The starting design is a 64-residue minibinder with three helices, set against an alpha/beta fold hydrolase from a Verrucomicrobiaceae bacterium. Every structure and binding outcome described here is computed, not measured.

Target: MQPLIWYIHGLQSTHRSFNFLKSKFPEHEYVDVMYDANESMIRLVETLVARIESQDRPLILVGHSLGGVIAAAVATRTTKVTKVATLSSPFGGSKVASLLRWMCMSPSLDNIHPHSALMNDIRRSRVRQPTLSVVTTGGSTPLIGEDNDGVVTVASQKEIKGPIFFERDVNHFEVLLCEDVAELLGGFLFE

Starting design: NIEKIIYDFSVFLFQFLFLLKYSKNKKVLYKFTKYFLNDDDDDDDAELDKFNAKYFTKKVDKLD

In silico complex, binder last:
Amino acid sequence: MQPLIWYIHGLQSTHRSFNFLKSKFPEHEYVDVMYDANESMIRLVETLVARIESQDRPLILVGHSLGGVIAAAVATRTTKVTKVATLSSPFGGSKVASLLRWMCMSPSLDNIHPHSALMNDIRRSRVRQPTLSVVTTGGSTPLIGEDNDGVVTVASQKEIKGPIFFERDVNHFEVLLCEDVAELLGGFLFE
Amino acid sequence: NIEKIIYDFSVFLFQFLFLLKYSKNKKVLYKFTKYFLNDDDDDDDAELDKFNAKYFTKKVDKLD
């Protein structure tokens, strides 16, 4: 049985973020996971796990930014997730929460704080399934005093146990539009 | 629905301006615009609710 892909978008984003990648995998069935970032992310993870466990099909999770943190948290809780790919995902959280809060116009900034419930859960965990995490390094903003992708640090993107990391010199959003990233994901997820 | 349209536009505008200002390869703007604005699945819009997590596109409605 072919796995079902779940695409999990990031903060202040939509499922449209994945339209380029979807165009590269036209033969693969998918579901767009849509969520309100103002809600509890731990409750969202629990809900997604319950949904996954209520059906028989094996899943591949593909997440961008916060969506990749959610994907990893789900993967630690169910064996029906067989592979995970994440793109620019801040597993260590982000101290730029005030900027993201302003951009989201929401009280969801706690979800990406380095000591949020979601990030603490990731820190306590190891993703056991094959997991590829694309780490974006193409940021140059002077406000972030270390290597970054324009939104999140490289260190935060690597603050997780389990994944194989692949670095790309593109920014936080460019990663969703790269041919070579799409080829890498295709080889990893479907071979 | 007007609220969804406004949100989608704000997401588009923010990411477009980010890419315009910070991307080295401006061909990415063409790709972003082409793929972000591609409107081939209105089912998502009609069934979007706060939750969220159960929404299926037209392609996946055939799982059962």
């Amino acid at each position: 049985m072919q796995p079902l892909i779940w695409y999990i978008h990031g903060l202040q984003s939509t499922h449209r973020s994945f339209n380029f990648l979807k165009s590269k995998f036209p033969e693969h069935e998918y579901v767009d996971v849509m969520y309100d970032a103002n809600e509890s992310m731990i409750r969202l993870v629990e809900t997604l796990v319950a949904r996954i466990e209520s059906q028989d099909r094996p899943l591949i999770l593909v997440g961008h930014s916060l969506g990749g943190v959610i994907a990893a948290a789900v993967a630690t809780r169910t064996t029906k997730v067989t592979k995970v790919a994440t793109l620019s995902s801040p597993f260590g959280g982000s101290k730029v929460a005030s900027l993201l809060r302003w951009m989201c116009m929401s009280p969801s900034l706690d979800n990406i704080h380095p000591h949020s419930a979601l990030m603490n859960d990731i820190r306590r965990s190891r993703v056991r399934q094959p997991t590829l995490s694309v780490v974006t390094t193409g940021g140059s903003t002077p406000l972030i005093g270390e290597d970054n992708d324009g939104v999140v640090t490289v260190a935060s993107q690597k603050e997780i146990k389990g994944p194989i990391f692949f670095e790309r010199d593109v920014n936080h959003f460019e990663v969703l539009l790269c041919e070579d990233v799409a080829e890498l994901l295709g080889g990893f997820l479907f071979e | 629905n007007i609220e969804k349209i406004i949100y989608d536009f704000s997401v588009f505008l923010f990411q477009f301006l980010f890419l315009l200002k910070y991307s080295k390869n401006k061909k990415v703007l063409y790709k972003f615009t082409k793929y972000f604005l591609n409107d081939d699945d209105d089912d998502d819009d009609a069934e979007l609710d706060k939750f969220n997590a159960k929404y299926f596109t037209k392609k996946v409605d055939k799982l059962d």

The binder's first helix lies along the target's Ser13, Thr14 and Phe173, with Asp8 forming a salt bridge to target Arg16. Its second helix covers the target's Asn19, Phe20 and Leu177, and its third reaches toward target Tyr30 and Val31. Each design below mutates the binder and is compared with the working design, the best so far.

## Design 1: positions 22 and 36

After mutating tyrosine 22 to glutamine and phenylalanine 36 to tyrosine, predicted affinity stands about level with the starting design's. Gln22, in the first helix, trades a faint touch on target Asn171 for a hydrogen bond to target Ser140. Tyr36, in the second, preserves the contacts with target Arg16. The binder shifts and loses Asp8's salt bridge, so gains and losses may cancel.

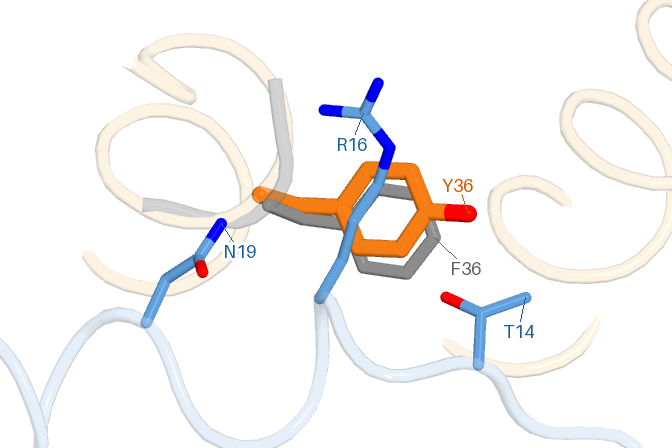
Phenylalanine 36 to tyrosine beside target Thr14, Arg16 and Asn19, with the old side chain gray, the new one orange and target residues blue. Dashes in these pictures mark polar contacts in a single prediction; some don't hold up in repeat predictions, and the text doesn't count them.

## Design 2: positions 7 and 35

With tyrosine 7 to histidine and tyrosine 35 to leucine, modelled binding drops sharply. Tyr7 normally hydrogen-bonds to the backbone of target Ser13, while Tyr35 rests on target Asn19, Phe20 and Ser23. Both replacements have shorter reach, but the variant cannot be placed reliably, so the cause is uncertain.

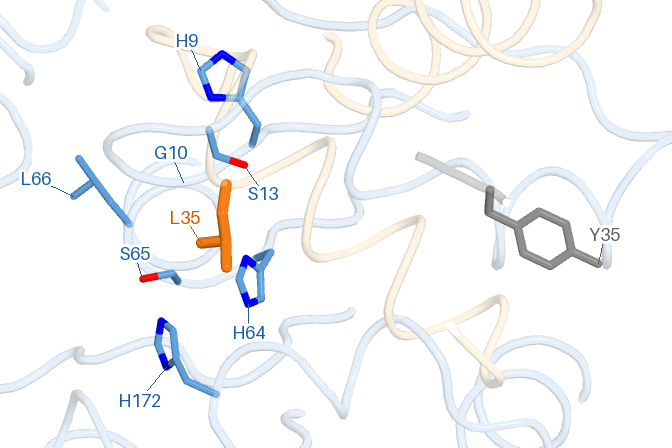
Tyrosine 35 to leucine, overlaid on the earlier pose, with target residues including Ser13, His64 and Ser65.

## Design 3: positions 19 and 36

According to the prediction, leucine 19 to valine with phenylalanine 36 to leucine makes the binder much worse at holding the target. No dependable pose emerges. Shrinking both side chains may loosen Leu19's fit against target Phe173 and Glu174 and Phe36's against target Arg16.

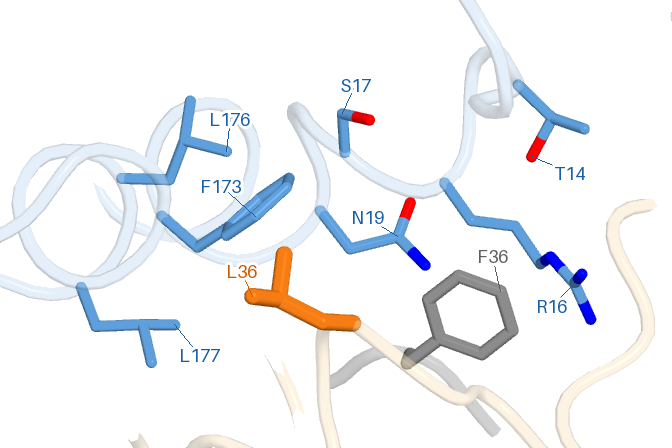
Phenylalanine 36 to leucine near target Arg16, Ser17 and Leu177.

## Design 4: positions 8 and 35

Introduce aspartate 8 to threonine and tyrosine 35 to asparagine, and you get little shift in predicted binding. Thr8 packs against target Arg16 without the salt bridge. Asn35 no longer reaches target Ser23 but retains target Asn19 and Phe20, including a backbone hydrogen bond. Neither the charge nor the ring appears essential.

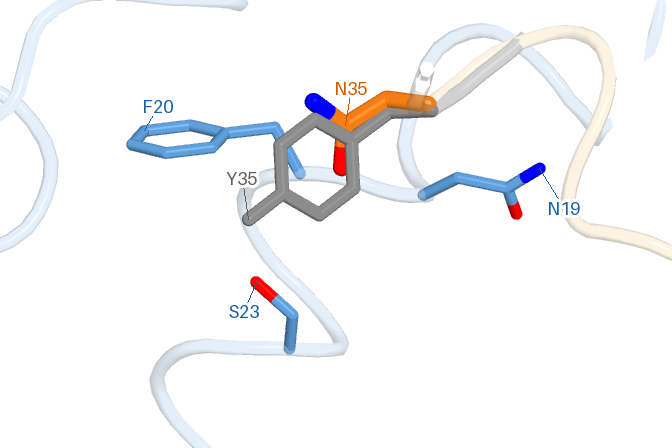
Tyrosine 35 to asparagine beside target Asn19, Phe20 and Ser23.

## Design 5: positions 48 and 53

According to the structural model, leucine 48 to aspartate with alanine 53 to isoleucine leaves binding roughly unaffected. Asp48 gives up packing on target Met34, and Ile53 only grazes target Val31 and Asp32 as the binder shifts. These third-helix contacts seem to matter little.

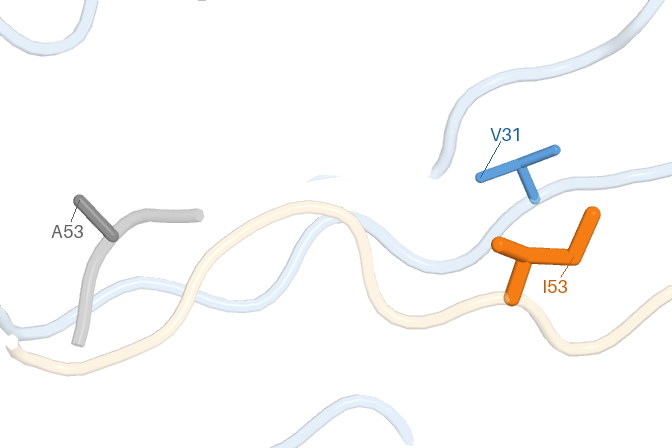
Alanine 53 to isoleucine near target Val31, with the old binder overlaid on the new pose.

## Design 6: positions 28 and 31

Valine 28 to lysine and lysine 31 to isoleucine, both in the second helix, greatly weaken predicted binding, leaving no trustworthy pose. Val28 normally sits against target Glu174 and Leu177. Lys31 lays its hydrocarbon stem on target Phe20 and Leu177, while its charged tip hydrogen-bonds to the Leu177 backbone and pairs with target Glu179. Isoleucine cannot supply those polar interactions, though either mutation could be responsible.

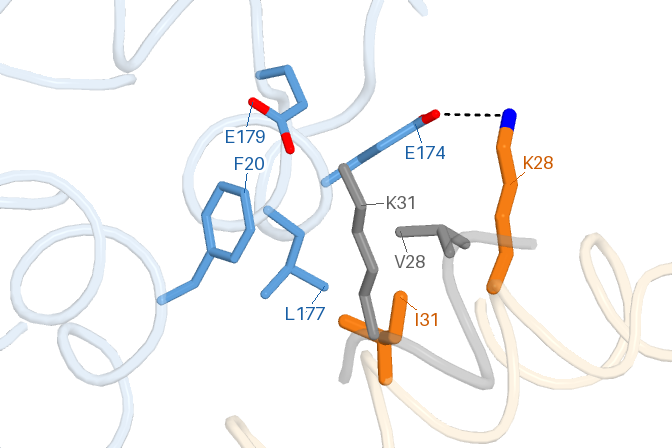
Lysine 31 to isoleucine and valine 28 to lysine beside target Phe20, Glu174, Leu177 and Glu179.

## Design 7: positions 19 and 56

After leucine 19 to phenylalanine and phenylalanine 56 to tyrosine, predicted affinity falls far below the working design's, and placement is uncertain. Phe56's contact with target Val31 has already disappeared in other designs at little cost. That casts suspicion on position 19, where leucine's shape may suit target Phe173 and Glu174 better than either valine or phenylalanine.

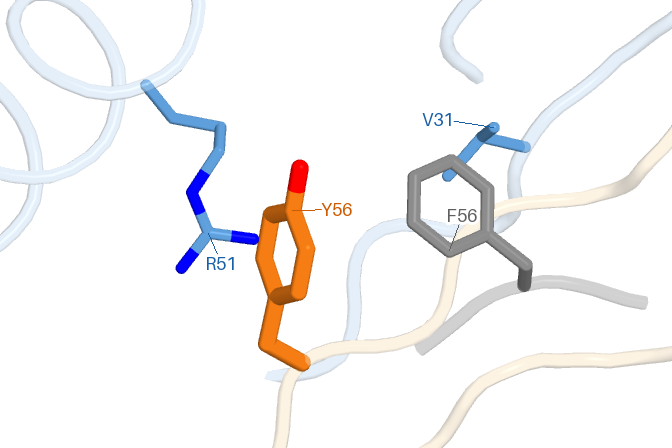
Phenylalanine 56 to tyrosine, overlaid on the earlier pose, near target Val31 and Arg51.

## Design 8: positions 7 and 36

With tyrosine 7 to arginine and phenylalanine 36 to methionine, modelled binding drops. Arg7 makes no lasting contact where tyrosine engaged target Ser13 and Thr14. Met36 settles on target Ser17 and Leu177, abandoning target Arg16. Flexible chains seem to be poor substitutes for this pair of rings.

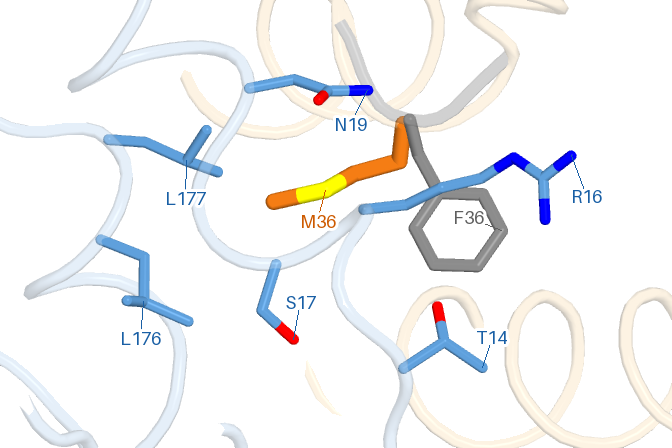
Phenylalanine 36 to methionine near target Arg16, Ser17 and Leu177.

## Design 9: positions 8, 15, 32 and 42

Together, aspartate 8 to asparagine, glutamine 15 to histidine, phenylalanine 32 to histidine and aspartate 42 to glutamate are predicted to make the binder better at holding the target. The binder's His15 keeps glutamine's packing on target Phe173, adds target Ser13 and hydrogen-bonds to the backbone of target Gln12. A polar ring plausibly suits this mixed surface.

The other changes look less helpful: Asn8 packs on target Arg16 without a salt bridge, His32 largely withdraws from target Leu177, and the loop's Glu42 approaches the like-charged target Asp32. Credit cannot be divided, but all four mutations enter the working design.

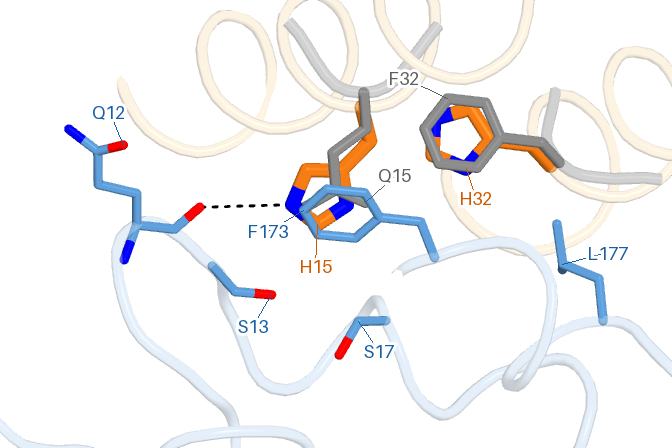
Glutamine 15 to histidine and phenylalanine 32 to histidine near target Gln12, Ser13, Phe173 and Leu177.

## Design 10: positions 40 and 52

Introduce aspartate 40 to proline and asparagine 52 to glutamate, and predicted binding improves. Neither original residue has a steady partner. Glu52, in the third helix, now forms a salt bridge with target Arg51. Pro40 only brushes the target but may stiffen its loop, and in the shifted pose neighboring Asp39 engages target His15 and Arg16. Both mutations carry forward.

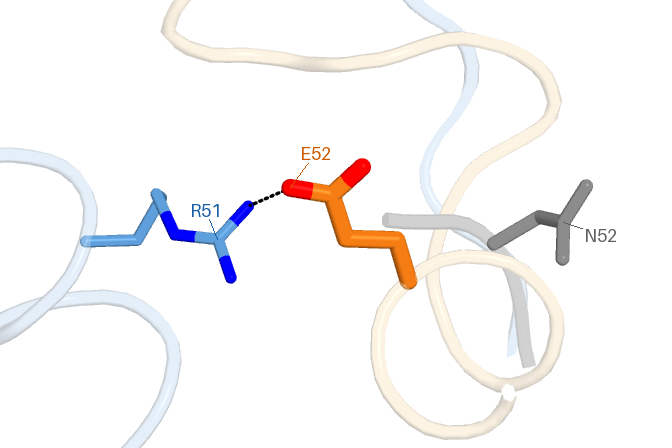
Asparagine 52 to glutamate beside target Arg51, with the old binder overlaid on the new pose.

## Design 11: positions 22 and 36

According to the structural model, tyrosine 22 to glutamine with phenylalanine 36 to tyrosine now decreases binding steeply, with no reliable pose. The same pair was neutral in design 1. Phe36 now also packs on target Ser17, perhaps leaving less room for a hydroxyl, though the contacts do not settle this. Tolerance for a mutation can depend on its background.

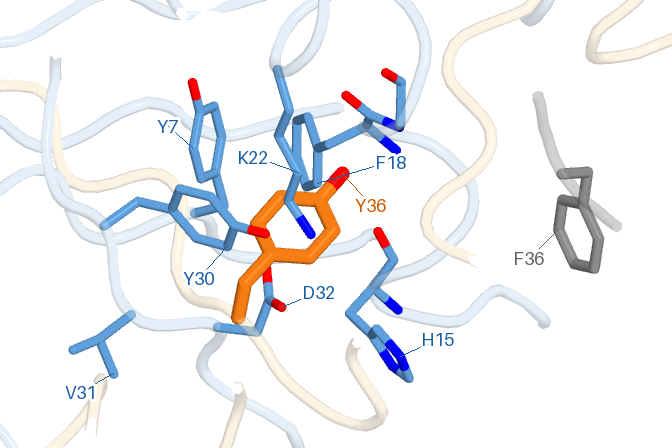
Phenylalanine 36 to tyrosine, overlaid on the earlier pose, with target residues including His15, Asn19 and Tyr30.

## Design 12: positions 14 and 52

Phenylalanine 14 to serine and glutamate 52 to leucine strengthen predicted binding. Both remove contacts: the first helix loses packing on target Gln12 and Phe173, and the third loses its bridge to target Arg51. The gain may come from the binder resettling, as Asp45 and Asp49 replace Asp39 in pairing with target Arg16, and Tyr7 hydrogen-bonds to the backbone of target Ser13. This becomes the working design.

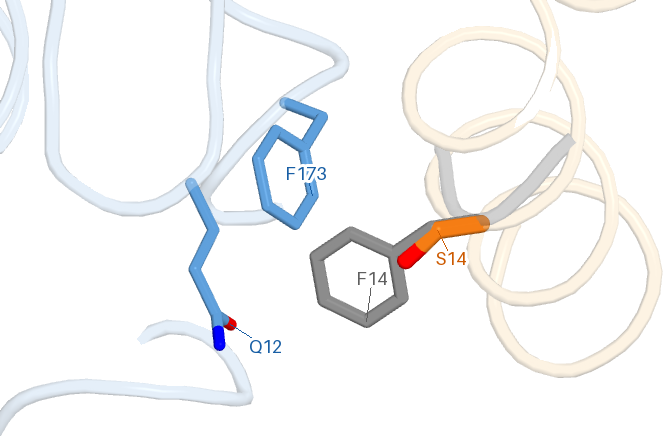
Phenylalanine 14 to serine beside target Gln12 and Phe173.

## Design 13: positions 23, 32, 37 and 39

After serine 23 to alanine, histidine 32 to serine, leucine 37 to valine and aspartate 39 to tryptophan, predicted affinity stands far below the working design's. No convincing pose remains. His32 and Leu37 have only marginal contacts, so likelier causes lie in the loops, where the binder's Ser23 normally hydrogen-bonds to target Asn171, and Asp39 to target His15 and Asn19.

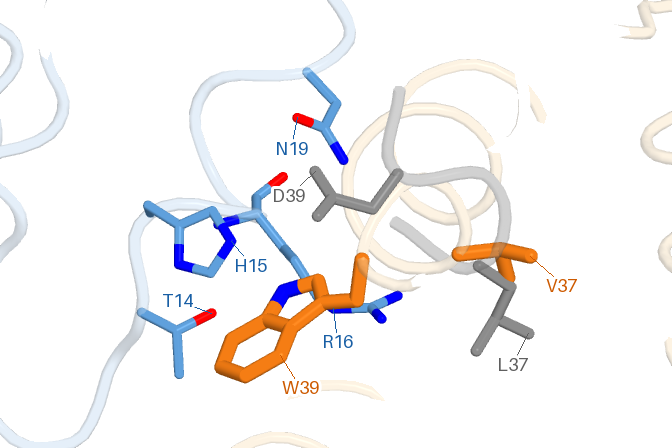
Aspartate 39 to tryptophan and leucine 37 to valine, overlaid on the earlier pose, near target His15, Arg16 and Asn19.

## Design 14: positions 43 and 45

With aspartate 43 to proline and aspartate 45 to glutamine, modelled binding rises. Position 43 has no steady target contact either way, and Gln45 exchanges a salt bridge to target Arg16 for a hydrogen bond. The contacts alone do not explain the gain. Proline may restrain this acidic loop, and removing two charges may ease its internal repulsion. Both mutations are kept.

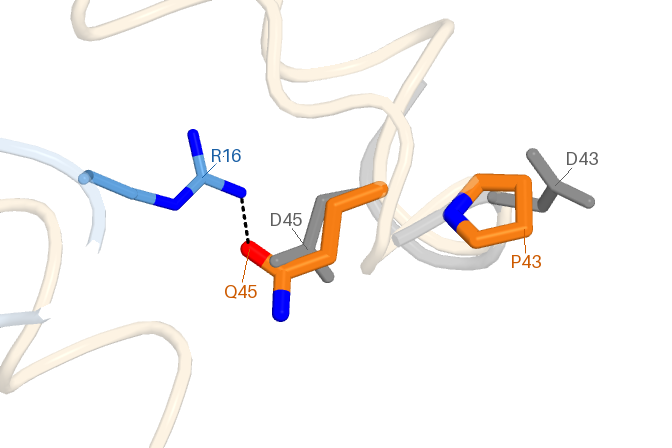
Aspartate 45 to glutamine and aspartate 43 to proline, with target Arg16.

## Design 15: positions 28 and 36

According to the prediction, valine 28 to alanine with phenylalanine 36 to histidine makes the binder far worse at holding the target, and its position becomes uncertain. Alanine offers less surface to target Glu174 and Leu177, while histidine brings a smaller, more polar ring to target Arg16 and Ser17. Either could undermine the second helix's packing.

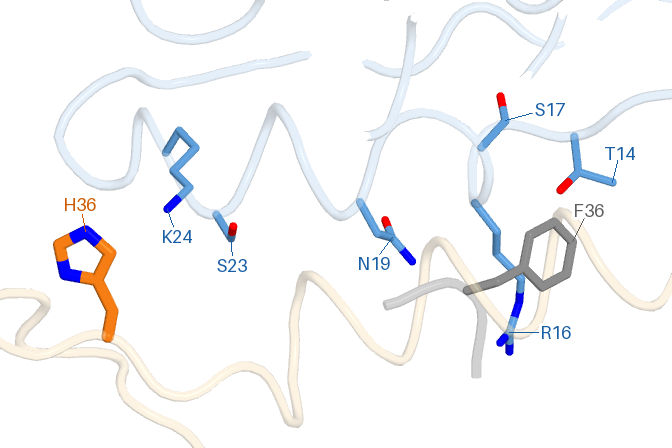
Phenylalanine 36 to histidine, overlaid on the earlier pose, near target Arg16, Ser17 and Asn19.

## Design 16: positions 24, 32, 36 and 37

Introduce lysine 24 to valine, histidine 32 to methionine, phenylalanine 36 to glutamine and leucine 37 to glutamate, and predicted binding declines steeply, without a credible pose. Positions 32 and 37 again start with little contact. Losing Lys24's salt bridge to target Asp169 and Phe36's ring against target Arg16 seems more consequential.

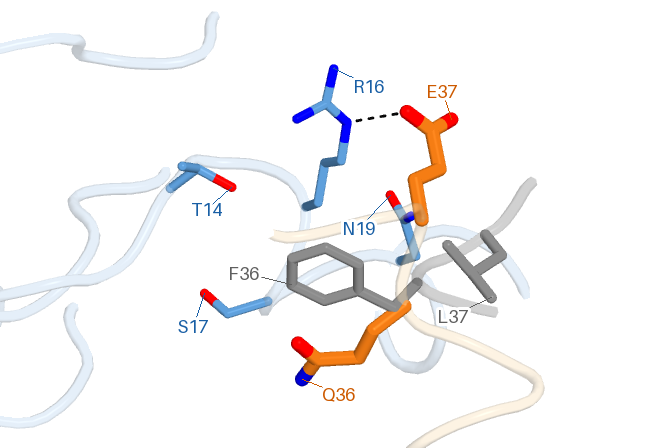
Phenylalanine 36 to glutamine and leucine 37 to glutamate near target Arg16, Ser17 and Asn19.

## What the target wants

The best overall is design 14, which has a confidently modelled interface and is predicted to bind far better than the start.

Final design: NIEKIIYNFSVFLSHFLFLLKYSKNKKVLYKHTKYFLNDPDEPDQAELDKFLAKYFTKKVDKLD

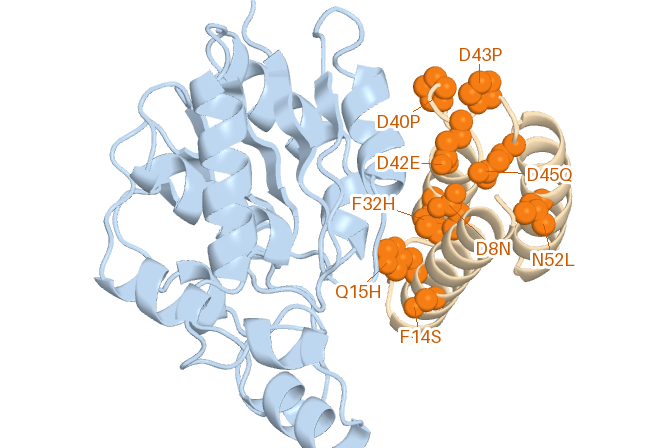
The final complex, with the target pale blue, the binder pale orange and side chains that differ from the start as orange spheres.

The predictions favor a first helix with tyrosine at 7 and histidine at 15 against target Ser13, and with Phe18 and Leu19 covering target Phe173. In the following loop, the binder's Ser23 supplies hydrogen bonds to target Asn171 and Glu174, and Lys24 pairs with target Asp169. The second helix is best served by a compact hydrophobic residue at 28 against target Leu177, lysine at 31 reaching target Glu179, and phenylalanine at 36 against target Arg16. That arginine also attracts polar and acidic partners, here Asp39, Glu42, Gln45 and Asp49, in and just beyond a loop that accepts prolines at 40 and 43.

Positions 8, 14 and 52 offer more freedom. The predictions argue against reshaping Leu19 or Val28, replacing the rings at 7 and 36, or stripping polar groups from binder positions 23, 24, 31 and 39, although each warning comes from mutations made in combination.